Biochemist: The target is ribosome-binding factor A from Spirochaetota, with this sequence: MDQKRLKRLEELLKEEIASLIASGEVRDPRVNTFVSVTRVEPSRDGSTAKVWVSCLSEEEGAAALAAQGLNSAAGFIQSQIGRRVRLRLTPVLRFLEDRGIREGFEMTEKIKEILKE

The starting design is a 69-residue minibinder: MSPVARAIEHYKRKLAEYRRLAAGLRRKIARMDPGSPRARELRRLLRGTLRFIALYARLLPEAIRIAAQ

Folding the sequences together gives this model.
Amino acid sequence: MDQKRLKRLEELLKEEIASLIASGEVRDPRVNTFVSVTRVEPSRDGSTAKVWVSCLSEEEGAAALAAQGLNSAAGFIQSQIGRRVRLRLTPVLRFLEDRGIREGFEMTEKIKEILKE
Amino acid sequence: MSPVARAIEHYKRKLAEYRRLAAGLRRKIARMDPGSPRARELRRLLRGTLRFIALYARLLPEAIRIAAQ
Repeated sequence: MDQKRLKRLEELLKEEIASLIASGEVRDPRVNTFVSVTRVEPSRDGSTAKVWVSCLSEEEGAAALAAQGLNSAAGFIQSQIGRRVRLRLTPVLRFLEDRGIREGFEMTEKIKEILKE
Repeated sequence: MSPVARAIEHYKRKLAEYRRLAAGLRRKIARMDPGSPRARELRRLLRGTLRFIALYARLLPEAIRIAAQ
């Protein structure tokens, strides 16, 4: 699959997964409307895709729990995408916590200390 | 306040916070020797701060769009 097709697949998956989460169709209690898809990375052949998620909740571990709930529902999500969009191959999904927001918190604490000096 | 409205306020607070930190870093770097290892460290932190500004700037319109539904 060429780079243009991979980019289109990335955008499509992000839109469809975000839609399913926002509509409440993923009924796992660890997944709520505050879960956002931040990054999607399809494999080169489109058979698999990594999906990073963040959580708007400030509760510790919320994004990790959301990723667990989404992985538990990954087959359902894949099936829904296959029904809604015509793809030659609907990718197998793997959901990951987007640790970037957590790393941003740690970075802000360091910067605040530096600026107090 | 609704959960989506709470999320919008959170993103606004984080953007404002990151922008203040970026401004503070710029001021501190401006008074340092540009070639020093310390100035390089602070420039790395500034780049990271700017990446988080960009992230929250993307998340905020998405949250607003959801709230409008």

Where does it sit?

Structural biologist: Its two helices lie against the target's helix around Ile101 to Leu115 and a neighbouring patch that includes Phe34 and Leu56. All structures here are models, and the effects on binding are computed from them, not measured.

Biochemist: What does Arg13→Asn do in the binder's first helix?

Structural biologist: Computed binding is essentially unchanged. Neither side chain keeps a contact with the target, so the starting design remains our baseline, the best so far.

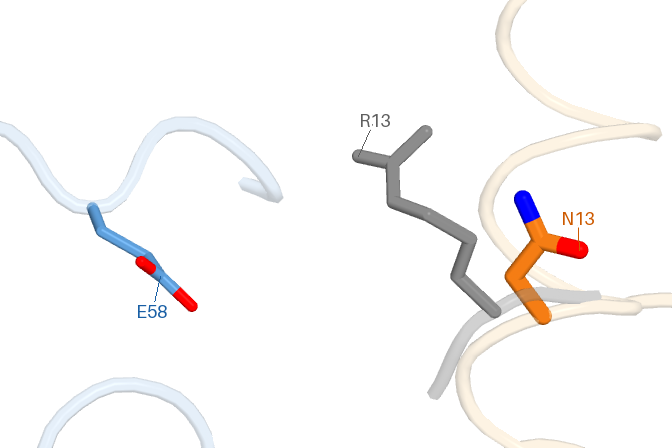
Arg13→Asn near target Glu58, with the old side chain gray, the new one orange and the target blue. The close-ups each come from a single predicted structure, whose polar contacts are dashed; the text counts only contacts that most of the models share.

Biochemist: And Glu17→Ile, a turn further along?

Structural biologist: It performs about the same in silico and is not kept. The salt bridge to target Lys112 disappears, as does binder Ala7's packing against target Phe34, suggesting that neither is decisive here.

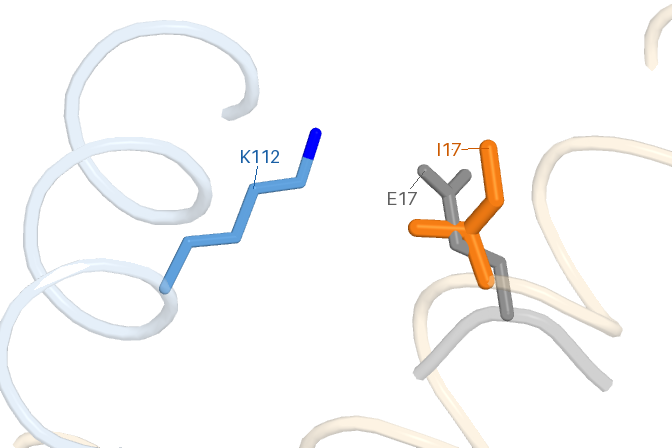
Glu17→Ile beside target Lys112.

Biochemist: What about Leu55→Asp in the second helix?

Structural biologist: That is a predicted loss. Leucine only grazes target Ile101, yet the mutant cannot be placed reliably on the target. A charge may be unwelcome beside that hydrophobic residue.

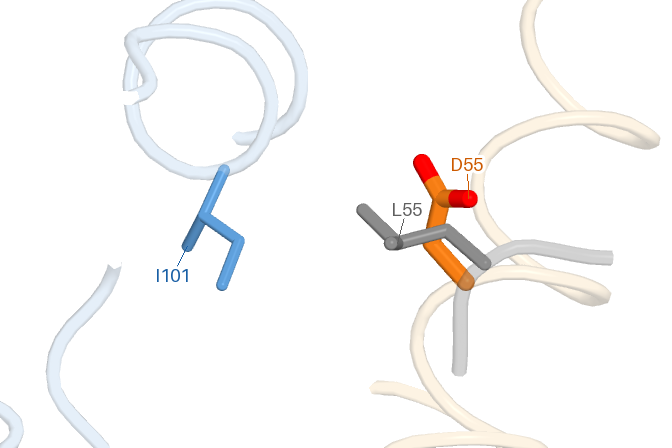
Leu55→Asp beside target Ile101.

Biochemist: How does Tyr11→Arg fare?

Structural biologist: Computed binding goes up, making this the new baseline. Tyrosine, on the first helix, rests against target Leu56. Arginine preserves that packing and adds a hydrogen bond to target Ser36, so its long aliphatic stem and polar tip seem to suit this mixed surface.

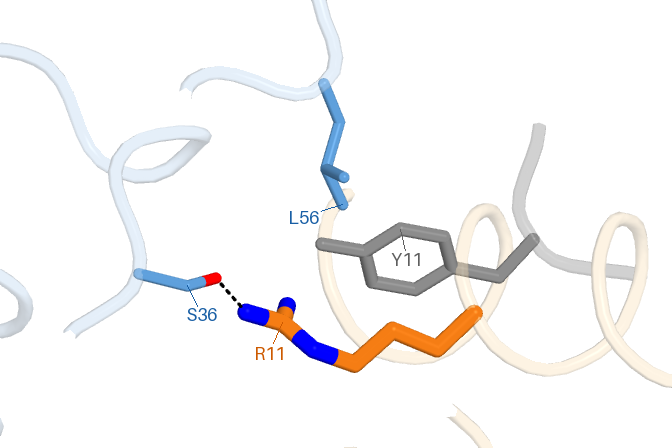
Tyr11→Arg with target Ser36 and Leu56.

Biochemist: And Met1→Gln?

Structural biologist: There is no appreciable change, and methionine stays. At the binder's N-terminal tip, neither residue engages the target consistently.

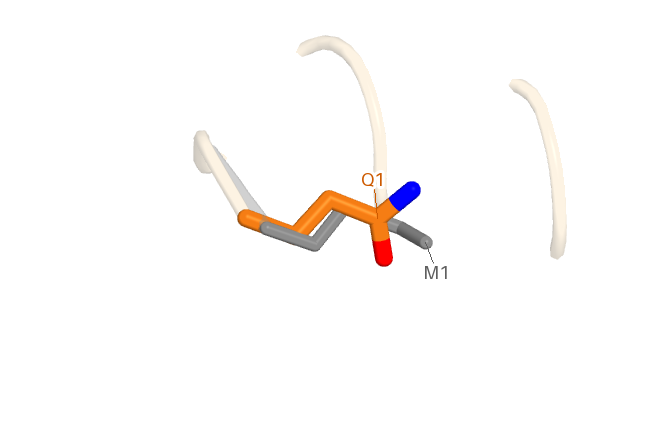
Met1→Gln, with the old binder laid onto the new pose and no target residue close enough to draw.

Biochemist: What happens with Ile66→Leu, near the other end?

Structural biologist: Computed binding holds level. Isoleucine packs against target Ala22, while its differently branched isomer only brushes it. That looser fit appears to matter little, and the baseline stands.

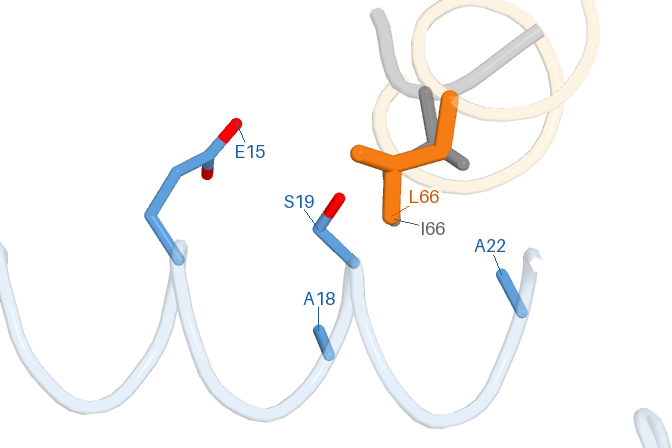
Ile66→Leu with target Glu15, Ala18, Ser19 and Ala22.

Biochemist: What does Phe52→Tyr do?

Structural biologist: It roughly ties with the baseline, so phenylalanine stays. From the second helix, the original ring lies against target Ile101, Gly104 and Met107. Tyrosine packs against Gly100, Gly104 and Met107 and hydrogen-bonds to both glycine backbones, while binder Glu62 gains a hydrogen bond to target Ser36. The new bonds may only repay the cost of taking polar groups out of water.

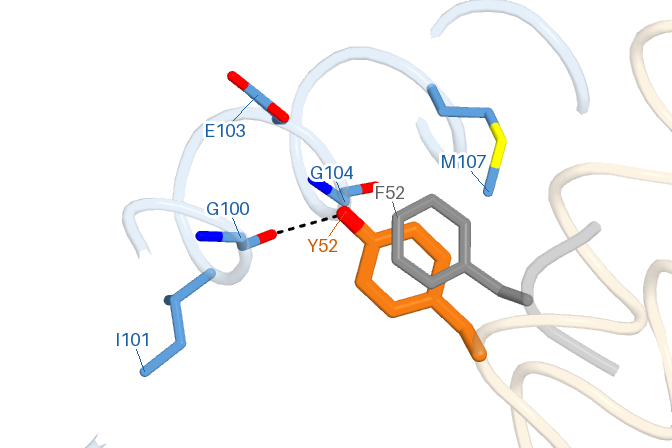
Phe52→Tyr with target Gly100, Ile101, Glu103, Gly104 and Met107.

Biochemist: And Gly48→Val, one turn earlier?

Structural biologist: The prediction is neutral, and the mutation is dropped. Valine turns a marginal contact with target Met107 into real packing, but binder Arg44 now lies near target Lys110. Repulsion between those positive charges could offset the benefit.

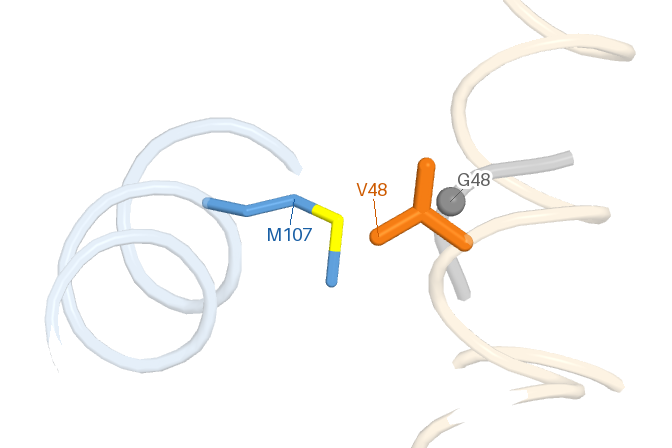
Gly48→Val beside target Met107.

Biochemist: How about Val4→Phe?

Structural biologist: Computed binding hardly moves, so valine remains. Near the start of the first helix, valine skims target Ala22 and phenylalanine skims target Thr33. The larger ring finds no substantial packing.

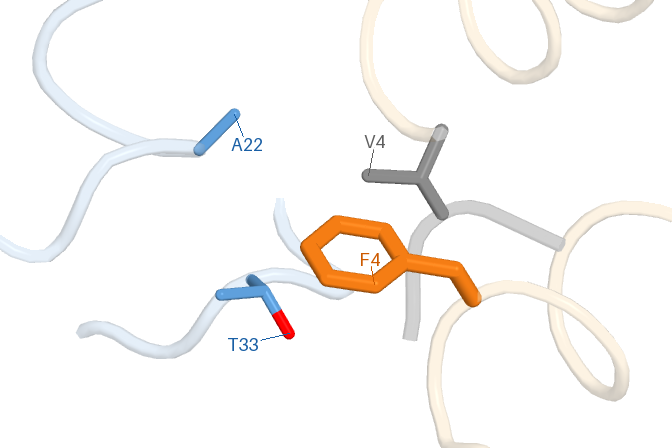
Val4→Phe with target Ala22 and Thr33.

Biochemist: What comes of Arg11→Leu?

Structural biologist: This mutant underperforms in silico, and arginine is retained. Leucine might pack against target Leu56, but its side chain cannot hydrogen-bond to target Ser36. That explanation is tentative, because the mutant's placement is uncertain.

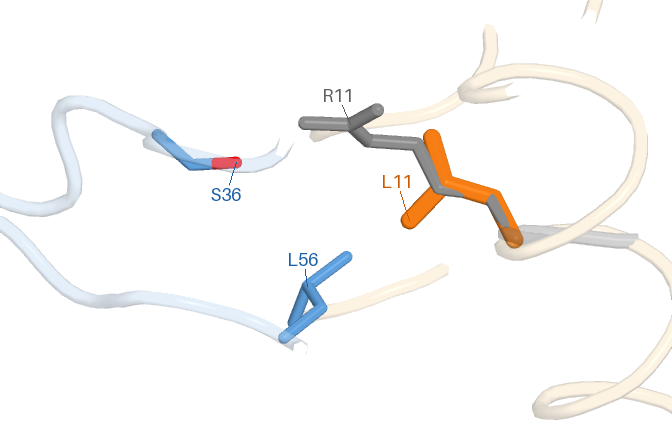
Arg11→Leu, with the mutant laid onto the earlier design's pose beside target Ser36 and Leu56.

Biochemist: And Leu42→Asn, early in the second helix?

Structural biologist: It brings a predicted gain and becomes the baseline. Leucine packs against target Ile114, which asparagine scarcely reaches, but the binder also shifts. Its Arg11 gains packing with target Phe34 and a hydrogen bond to the backbone of target Leu56, and its Lys14 forms a salt bridge with target Glu58. Binder Phe52 loses contact with target Met107. The benefit probably comes from this repositioning more than from asparagine's own contacts.

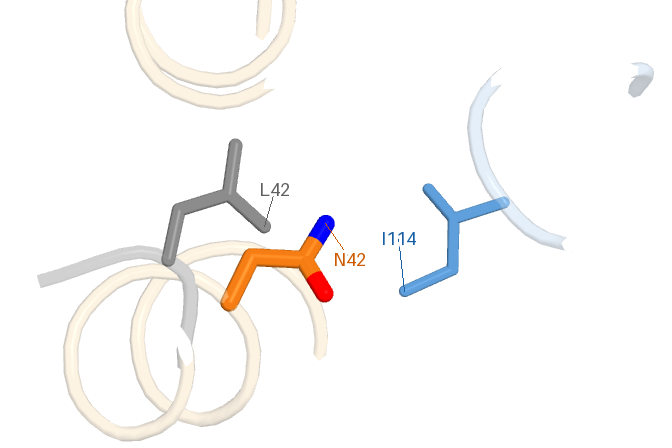
Leu42→Asn beside target Ile114.

Biochemist: What about Leu59→Asp?

Structural biologist: Computed binding goes down sharply. This second-helix leucine nestles among target Thr38, Leu56 and Ile101, and with aspartate no dependable arrangement emerges. Burying a carboxylate in that largely nonpolar patch is likely to be costly.

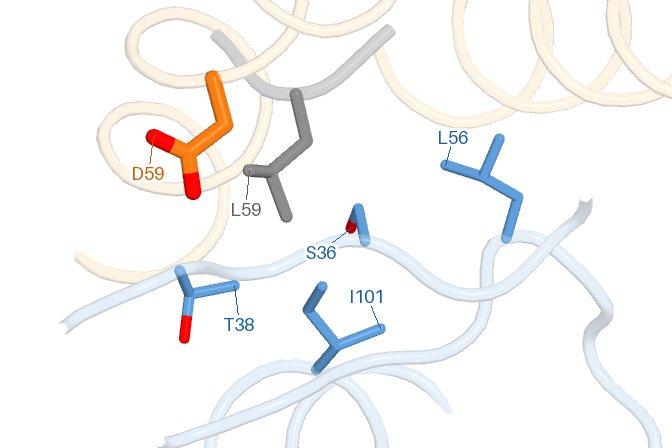
Leu59→Asp with target Ser36, Thr38, Leu56 and Ile101.

Biochemist: How does Phe52→Arg compare?

Structural biologist: It gives a large predicted loss. In this baseline, the ring covers target Ile101, Gly104, Phe105 and Thr108. Arginine instead packs against Gly104 and Met107 and hydrogen-bonds to the Gly100 backbone. Among other changes, binder Arg58 gains a hydrogen bond to target Thr38's backbone, but binder Arg11 loses target Phe34 and binder Tyr18 loses its bond to target Glu58. Since tyrosine is tolerated, this surface seems to favor an aromatic ring.

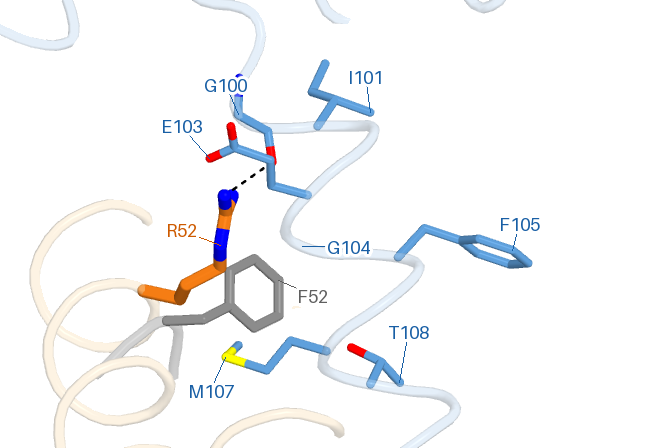
Phe52→Arg with target residues including Gly100, Ile101, Gly104, Phe105, Met107 and Thr108.

Biochemist: And Ile66→Arg?

Structural biologist: It outperforms the baseline in silico and is carried forward. Arginine maintains the packing against target Ala22, and binder Leu59 gains contact with target Ser36. With leucine making no difference here, arginine's reach or charge may be what helps.

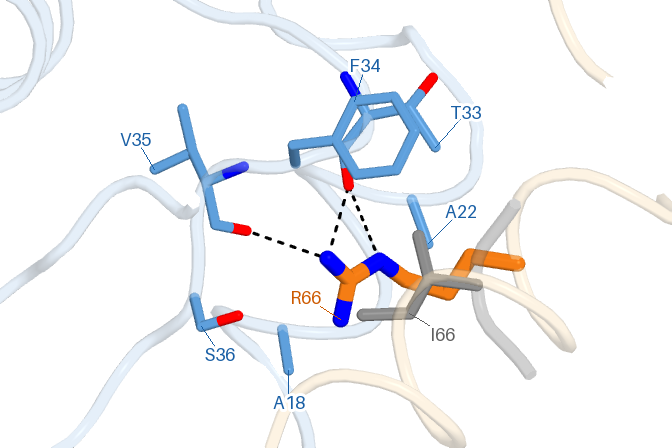
Ile66→Arg with target Ala18, Ala22, Thr33, Phe34, Val35 and Ser36.

Biochemist: What does Leu59→Asp do on this baseline?

Structural biologist: The predicted loss is again large. Leucine's packing against target Ser36, Leu56 and Ile101 gives way to glancing contacts with Ser54 and Ile101. Binder Ala7 also loses target Phe34, and binder Tyr56 loses target Leu56, so the disruption appears to spread.

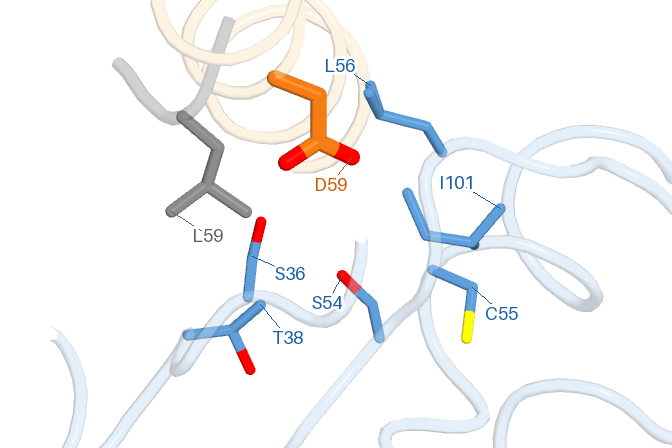
Leu59→Asp with target Ser36, Thr38, Ser54, Cys55, Leu56 and Ile101.

Biochemist: And Leu59→Tyr?

Structural biologist: Computed binding goes down, though less than with aspartate. Tyrosine packs against target Thr38 and hydrogen-bonds to its backbone, but gives up Ser36, Leu56 and Ile101. Leucine stays, apparently fitting in both shape and hydrophobicity.

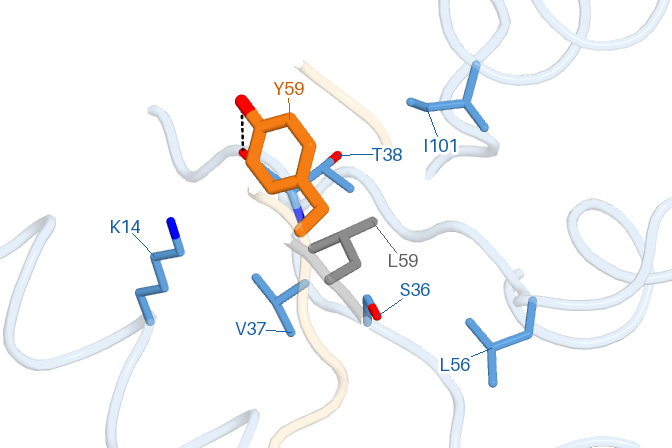
Leu59→Tyr with target Lys14, Ser36, Val37, Thr38, Leu56 and Ile101.

Biochemist: What happens with Pro61→Gly?

Structural biologist: A predicted gain makes this the baseline. Neither residue has a lasting contact with the target, so contacts do not explain it. Removing proline might relieve strain in the second helix, although glycine is itself a poor helix former.

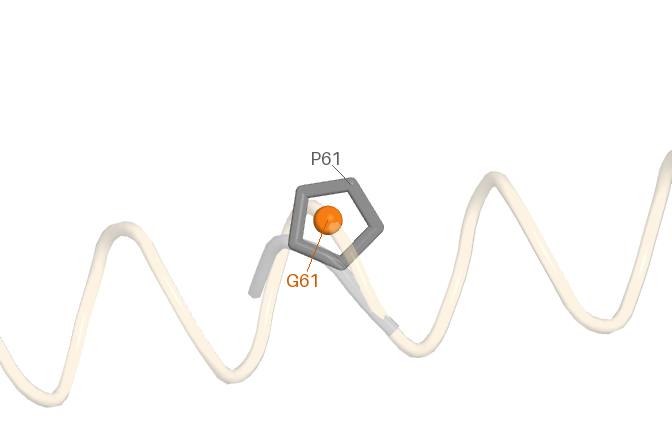
Pro61→Gly, with no target residue close enough to draw.

Biochemist: And Glu17→Tyr?

Structural biologist: Computed binding stays about level, and glutamate is retained. The salt bridge to target Lys112 becomes a faint touch. Meanwhile, binder Lys14 is no longer close to that like charge, and binder Tyr56 gains packing against target Ile101. These changes may cancel, though the isoleucine mutant also suggests the bridge is dispensable.

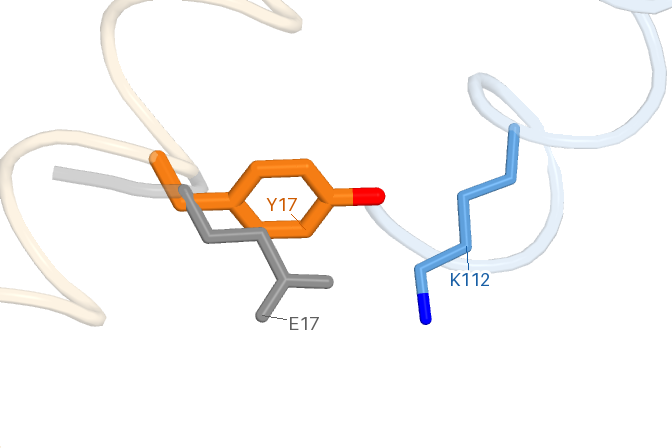
Glu17→Tyr beside target Lys112.

Biochemist: Which design is best overall?

Structural biologist: The one combining Tyr11→Arg, Leu42→Asn, Ile66→Arg and Pro61→Gly. It far outperforms the start in silico and has a confidently modelled interface. Its sequence is: MSPVARAIEHRKRKLAEYRRLAAGLRRKIARMDPGSPRARENRRLLRGTLRFIALYARLLGEAIRRAAQ

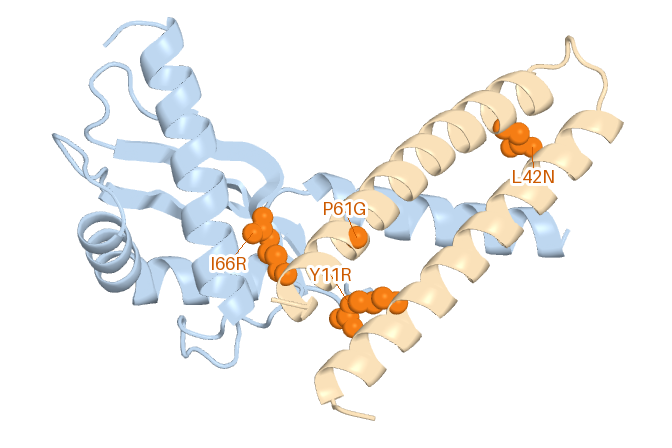
The final complex, with the target pale blue, the binder pale orange and side chains that differ from the start as orange spheres.

Biochemist: So what does this target want from a binder?

Structural biologist: The predictions favor a hydrophobic centre: an aromatic ring at binder position 52 over target Gly104 and its neighbours, and leucine at 59 against target Leu56 and Ile101. Binder Tyr18, Leu21, Leu25 and Leu45 extend the packing along the target helix, though no mutant tests them.

Around that centre, they favor arginine at binder position 11, where it both packs and hydrogen-bonds, and at 66, where the final model shows a salt bridge to target Glu15. Binder Asn42 and Gly61 seem to help indirectly.

They disfavor aspartate at binder position 55 or 59, tyrosine at 59, arginine at 52 and leucine at 11. In these models, a new hydrogen bond does not make up for losing central hydrophobic packing.